The target is an XRE family transcriptional regulator from the Rhizobium/Agrobacterium group, or possibly one domain of it: MSKSLSSAEHEQLIRMITRKRHAAGYTQEYVSKAIGQHQSYMAKLETGQRRLDVVEYIAISKVIGFDPAAELQVLATQFDLASFRG

The starting binder is a nanobody, numbered sequentially along its chain: QVQLQESGGGLVQPGGSLRLSCAASGSISRILAMGWYRQAPGKQREPVAISNDEGILRYAEPVKGRFTISRDNAQNKVYLQMNSLKPEDTAVYYCWLGEEGSDEFSWGQGTQVTVSS

Here is the predicted structure of the unmutated complex.
């Protein structure tokens, strides 16, 4: 059983990725295809319809052009375990 | 809602110049990037130029040295100066805007640029 997809913490991860994609000027379709996924992949991810594993996260960071470790550290600092568990 | 209005398109001879303008209006939060895409008949929409909130300007290879993007942040406008125009530049040019809190770009309706003798 997983609660991550509906959590505020998942939303923060996705919001950061969306911000980075916009700042880089890439469409959702472009990023999806660049990482070898179906053209709807980023749209589903960014609307909270799909989980994101760590390998996918790294791949997205390479296409968009951000430091995945630095951004993950920011997210980890803000992570609220009690909120996540519900 | 953000609304984008392009202007400045038209018919021009090869070697000529045009300046496109785009004004963003409505309820606008933090702008992360603005820029231009274009779409020629039967082709996919492609990036032309971007100006982001870090001050980075980027251009597609076919337009480097000929096109210049600039912004008026106070009025939420973006411009595209197009010099040395070629028939290959014929397309509908779309202004776009990426804002914080949205998962999709906002797009204008487009302005036609036709380069023909």
């Amino acid at each position: 059983m997983s609660k991550s997809l509906s959590s505020a913490e998942h939303e923060q991860l996705i919001r950061m990725i969306t911000r980075k994609r916009h700042a880089a000027g890439y469409t959702q379709e472009y990023v999806s295809k660049a990482i070898g996924q179906h053209q709807s992949y980023m749209a589903k991810l960014e609307t909270g319809q799909r989980r994101l594993d760590v390998v996918e996260y790294i791949a997205i960071s390479k296409v968009i052009g951000f430091d995945p470790a630095a951004e993950l550290q920011v997210l980890a600092t803000q992570f609220d375990l009690a909120s996540f568990r519900g | 809602q953000v609304q984008l209005q392009e202007s400045g398109g038209g018919l021009v001879q090869p070697g000529g110049s045009l300046r496109l303008s785009c004004a963003a209006s409505g309820s606008i939060s933090r702008i992360l990037a603005m820029g231009w895409y274009r779409q020629a008949p039967g082709k996919q929409r492609e990036p032309v130029a971007i100006s982001n909130d870090e001050g980075i300007l980027r251009y597609a290879e076919p337009v480097k040295g000929r096109f210049t993007i600039s912004r008026d942040n106070a009025q939420n406008k973006v411009y595209l100066q197009m010099n040395s125009l070629k028939p290959e530049d014929t397309a509908v040019y779309y202004c776009w805007l990426g804002e914080e809190g949205s998962d999709e770009f906002s797009w204008g309706q487009g302005t036609q640029v036709t380069v023909s003798s």

The site centres on the target's helical stretch from Arg15 to Ala24, the loop of Gly25, Tyr26 and Thr27, and the helical Gln28 just beyond. All structures and binding outcomes described here come from computation, with none measured in an experiment.

The first design, p.Asn52Tyr, ranks worse than the starting nanobody. Binder Asn52, in CDR2, packs against target Ala23 and hydrogen-bonds to its backbone. With tyrosine, the complex cannot be modelled reliably. A short amide suits an exposed piece of backbone, and the ring probably cannot reproduce that fit.

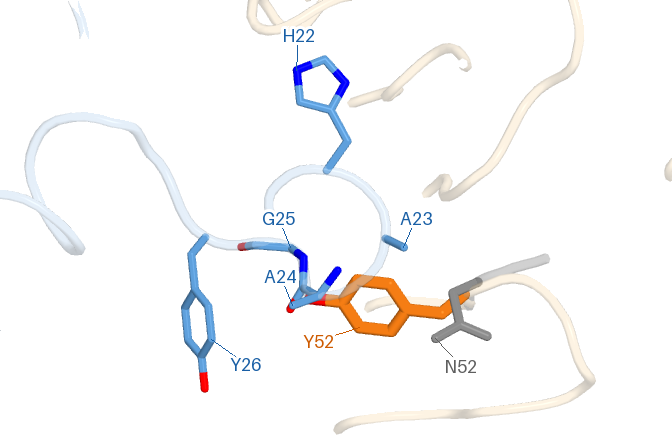
The edit p.Asn52Tyr is overlaid on the earlier pose near target Ala23 and Ala24, with the old side chain gray, the new one orange and target residues blue. Dashes in these pictures mark polar contacts in a single prediction; only those that persist from model to model count as bonds in the text.

The pair p.Asp103Ala + p.Phe105Pro, in CDR3, is predicted to impair binding. Binder Asp103 uses its main chain to hydrogen-bond with target Arg21 and Gln28, while Phe105 lies across target His22, Gly25, Tyr26 and Thr27. The variant has no dependable pose. Proline removes an aromatic surface and constrains the backbone, but its effect cannot be separated from that of the alanine.

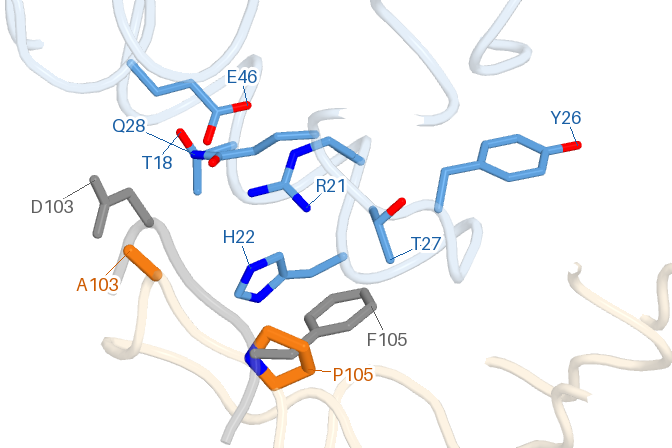
The edits p.Asp103Ala + p.Phe105Pro are shown with target Arg21, His22, Tyr26, Thr27 and Gln28.

With p.Ile50Leu, predicted binding is stronger. Both side chains at this CDR2 position pack on target Ala24, and binder Glu104 now also rests against target Gln28. Leucine keeps the hydrophobic volume but branches farther from the backbone, which may seat it better on the alanine's methyl group. This becomes the best design so far, and Leu50 is carried forward.

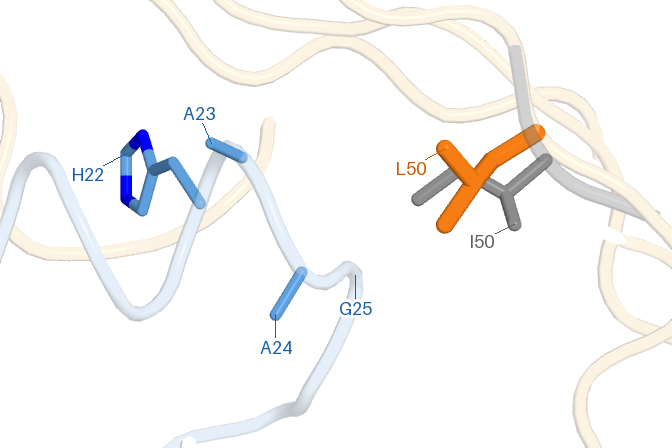
The edit p.Ile50Leu is shown beside target Ala23, Ala24 and Gly25.

Next, p.Asn52Ile + p.Glu99Thr ranks far worse than the best design so far. Binder Glu99, in CDR3, only grazes target His22, whereas Asn52 bonds to the backbone of target Ala23, something an isoleucine side chain cannot do. That loss is a plausible cause, although the bound arrangement is uncertain and either edit may contribute.

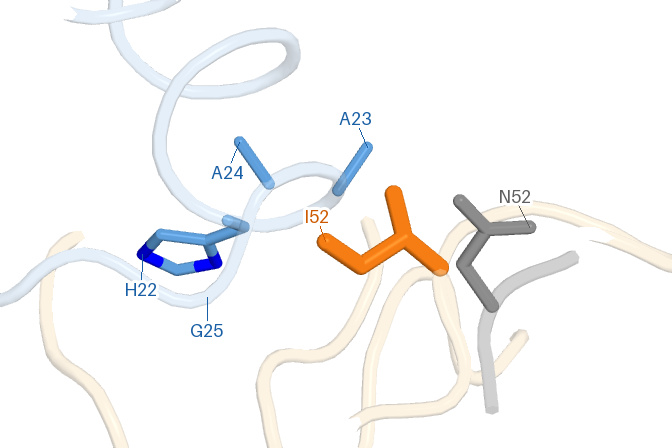
The edit p.Asn52Ile is superimposed on the earlier pose near target Ala23 and Ala24.

The combination p.Gly98Arg + p.Glu104Gly is predicted to destabilize the complex severely, and no convincing pose emerges. In CDR3, binder Gly98 lightly brushes target His22, and Glu104 forms a salt bridge with target Arg21 while packing on Gln28. The edits remove that acid and add a bulky positive group near an arginine-rich helix. Both could be unfavorable.

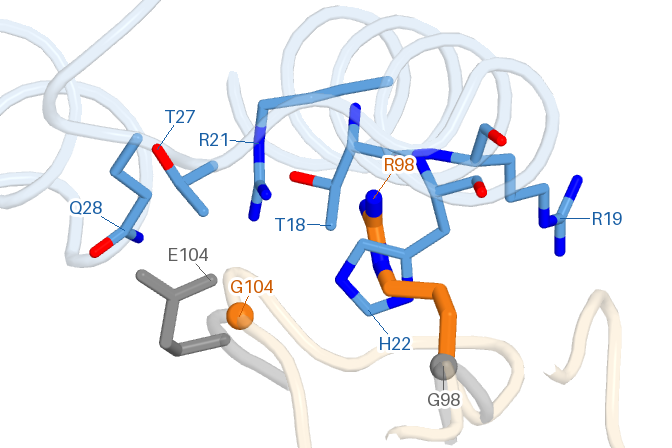
The edits p.Gly98Arg + p.Glu104Gly are placed on the earlier pose with target Arg19, Arg21, His22 and Gln28.

On its own, p.Phe105Asn is expected to reduce affinity sharply. The binder's phenylalanine covers target His22 and the loop from Gly25 to Thr27, and with asparagine the model finds no trustworthy placement. Together with the earlier proline variant, this suggests that the patch needs a broad, nonpolar face.

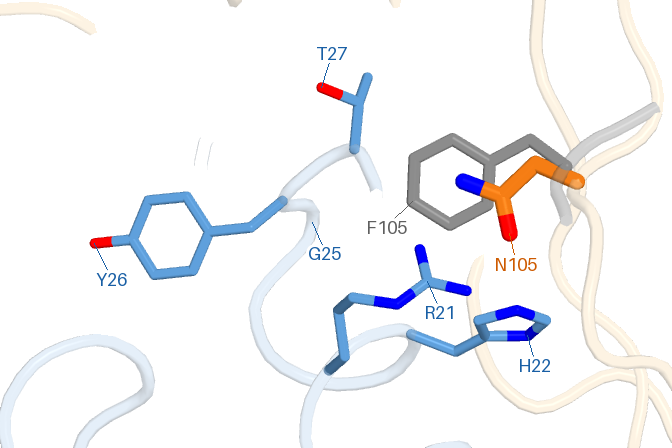
The edit p.Phe105Asn is overlaid on the earlier pose against target His22, Gly25, Tyr26 and Thr27.

Predicted binding is much weaker with p.Trp96Ser + p.Glu99Leu, whose pose is unresolved. Binder Trp96, in CDR3, packs on target Gly25, while Glu99 is marginal to the interface. Glycine leaves the backbone open for a flat ring to lie against, and serine is probably too small to fill that role. This pair alone cannot establish which edit matters.

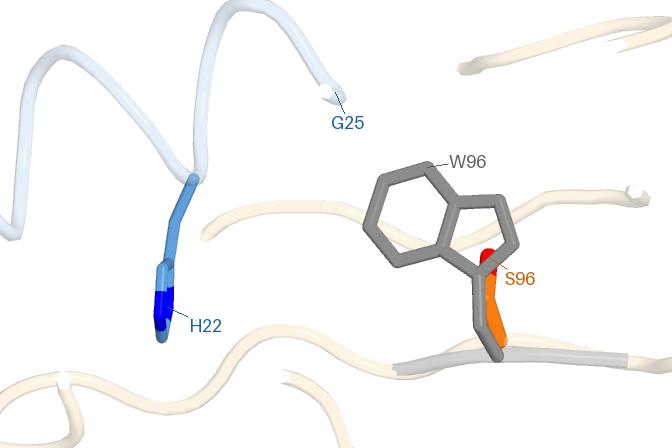
The edit p.Trp96Ser is set on the earlier pose near target His22 and Gly25.

The single edit p.Gly98Thr ranks far worse, with no well-defined complex. The binder glycine's faint contact with target His22 does not explain so large an effect. Since the arginine variant also fares badly, the position may lack room for a side chain, or CDR3 may need a backbone shape that glycine adopts most easily.

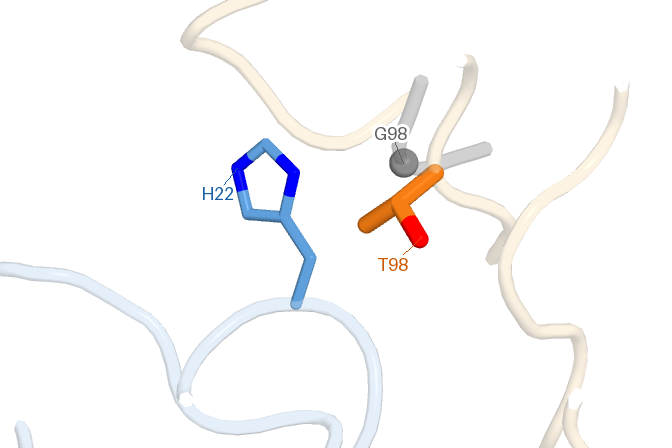
The edit p.Gly98Thr is shown next to target His22.

Back in CDR2, p.Asn52Arg is predicted to impair binding greatly. Arginine can donate hydrogen bonds, but it is long and charged, and no reliable pose survives to show it reaching target Ala23. Designs with tyrosine, isoleucine and arginine here all rank lower, which points to a need for both the compactness and the polarity of asparagine.

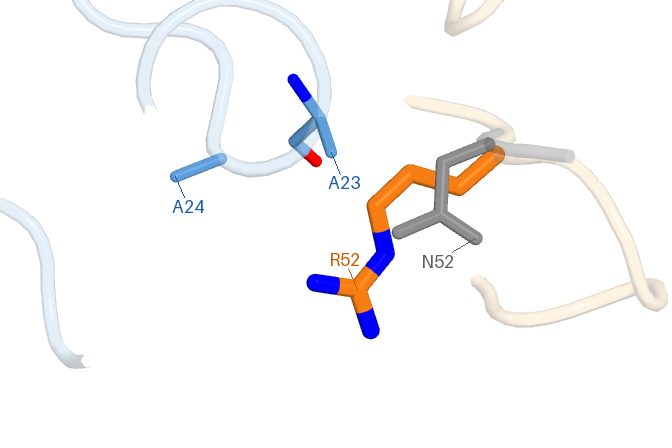
The edit p.Asn52Arg is superimposed on the earlier pose beside target Ala23 and Ala24.

A large drop in predicted affinity follows p.Trp96Thr, and the binder's placement is again uncertain. Changing this position alone is therefore enough to upset the model. Threonine, like serine, presumably leaves a gap where the indole ring covers target Gly25.

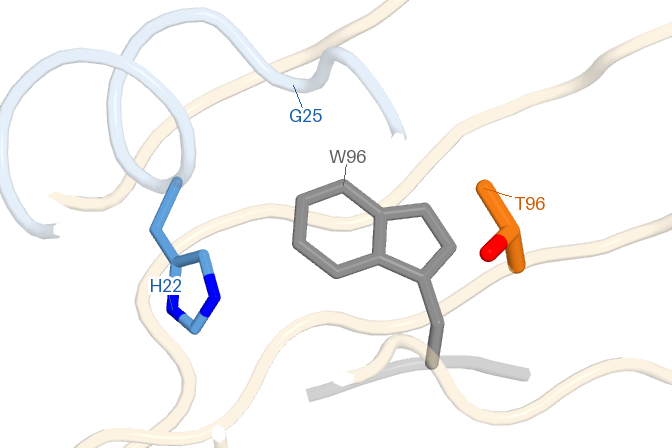
The edit p.Trp96Thr is shown with target His22 and Gly25.

In CDR1, p.Ala33Gln is predicted to destabilize the complex markedly. Binder Ala33 sits at the edge of contact with target His22 and Ala23, and the glutamine variant cannot be positioned with confidence. A light contact need not mean spare room, and the longer side chain may crowd the helix.

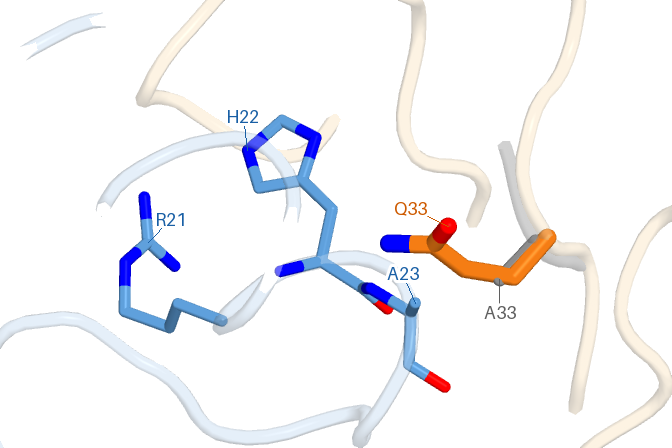
The edit p.Ala33Gln is overlaid on the earlier pose near target Arg21, His22 and Ala23.

The design carrying p.Leu50Phe ranks far worse. Binder Leu50 packs on target Ala24, but phenylalanine yields no credible pose. Isoleucine and leucine both fit here, so the likely problem is the size and rigidity of the ring.

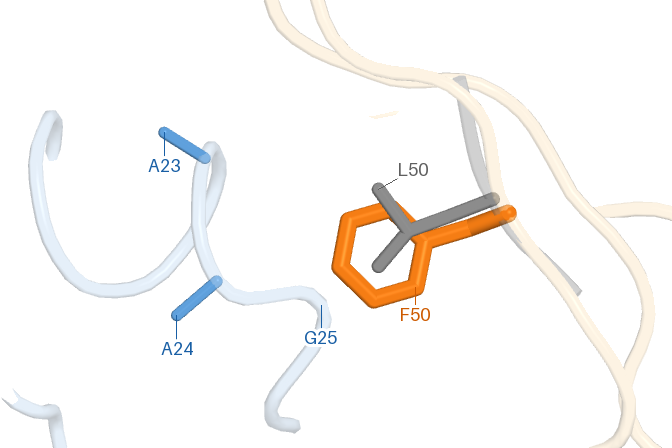
The edit p.Leu50Phe is shown facing target Ala23, Ala24 and Gly25.

In CDR1, p.Leu32Ile is expected to enhance affinity. Binder Leu32 packs on target Arg19 and His22, and isoleucine keeps those contacts while reaching Ala23 too. Moving the branch closer to the backbone appears to match this face of the helix more closely. The best design so far now carries Ile32 and Leu50.

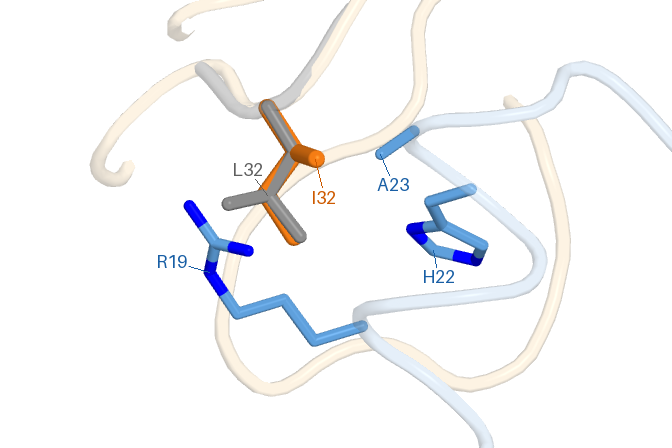
The edit p.Leu32Ile is shown against target Arg19, His22 and Ala23.

With p.Glu100Tyr + p.Asp103Glu, predicted binding is essentially unchanged. Binder Glu100, in CDR3, pairs with target Arg19 in the starting design but by now forms its salt bridge with Arg15, and tyrosine trades that bridge for packing on Arg19. At binder position 103, glutamate retains the main-chain bonds to target Arg21 and His22, loses the bond to Gln28, and packs on Glu46 and Thr47 in another helix. Gains and losses may cancel, and neither edit is kept.

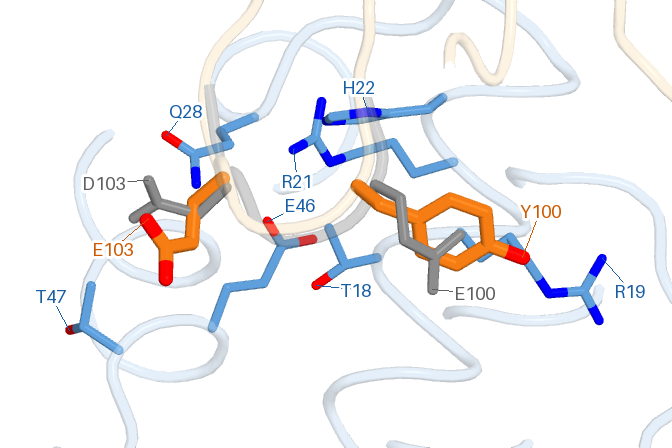
The edits p.Glu100Tyr + p.Asp103Glu are shown with target Arg19, Arg21, His22, Gln28, Glu46 and Thr47.

The design with p.Glu100Gln ranks about the same as the best design so far and is not carried forward. The neutral amide gives up the salt bridge to target Arg15 and finds no lasting contact instead. That bridge apparently contributes little, as is common for charge pairs exposed to water.

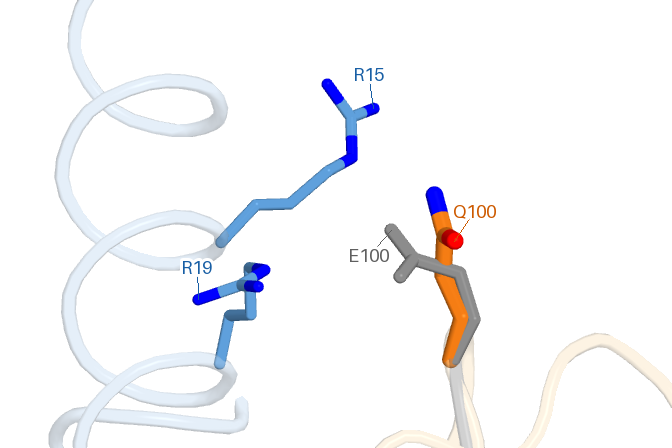
The edit p.Glu100Gln is shown near target Arg15 and Arg19.

The pair p.Arg58Lys + p.Asp103Asn is predicted to improve binding. In CDR2, binder Arg58 scarcely reaches target Ala24, whereas lysine hydrogen-bonds to its backbone. Binder Asn103 keeps the main-chain bonds to target Arg21 and His22, loses the bond to Gln28, and both packs on Glu46 and bonds to its backbone. An amide can donate a hydrogen bond and avoids placing negative charge beside that glutamate, which may help. The salt bridge from binder Glu100 to target Arg15 also disappears. Both edits are kept, although their separate contributions are unknown.

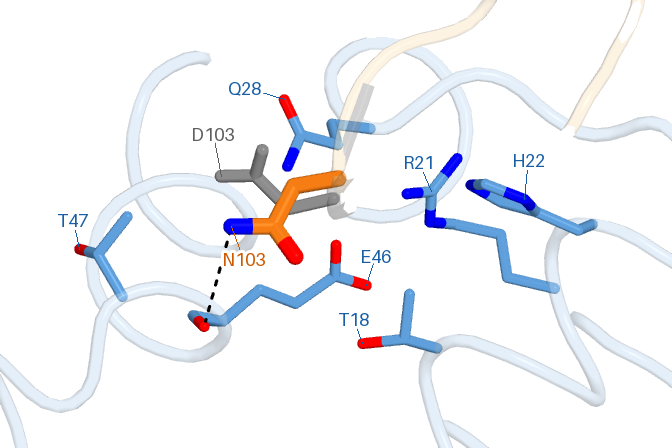
The edit p.Asp103Asn is shown with target Arg21, His22, Gln28, Glu46 and Thr47.

The best design overall is p.Leu32Ile + p.Ile50Leu + p.Arg58Lys + p.Asp103Asn, which ranks far better than the start and has a confidently modelled interface: QVQLQESGGGLVQPGGSLRLSCAASGSISRIIAMGWYRQAPGKQREPVALSNDEGILKYAEPVKGRFTISRDNAQNKVYLQMNSLKPEDTAVYYCWLGEEGSNEFSWGQGTQVTVSS

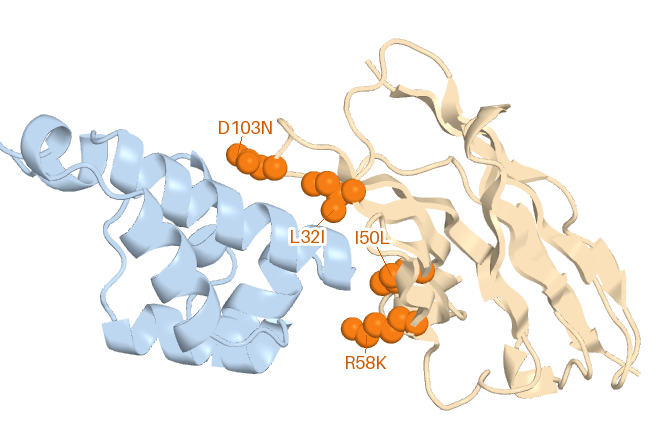
The whole final complex is shown with the target pale blue, the binder pale orange and the side chains that differ from the start as orange spheres.

Against this target, the predictions favor a close fit around His22, Ala23, Ala24 and the loop that follows. Binder Trp96 and Phe105 supply broad aromatic faces over target Gly25 and its surroundings. Framework Tyr37 bonds to the backbone of that glycine and joins binder Trp107 in packing on target Thr27. Along the helix, medium-sized aliphatic side chains do best, with isoleucine at binder position 32 and leucine at 50.

The favored polar contacts mostly involve backbone. Binder Asn52, Lys58 and Asn103 bond to the main chain of target Ala23, Ala24 and Glu46, respectively, while the main chain of binder Ser102 and Asn103 engages target His22. Binder Asp53 and Glu54 form salt bridges with target Arg19, though their importance is untested, and the charge at binder position 100 appears dispensable.

The predictions argue against enlarging binder Ala33 or Gly98, putting a ring at position 50, replacing Asn52 with a bulky or nonpolar residue, or exchanging Trp96 or Phe105 for a small polar one. They favor conservative edits that refine shape and hydrogen bonding while leaving those positions' roles intact.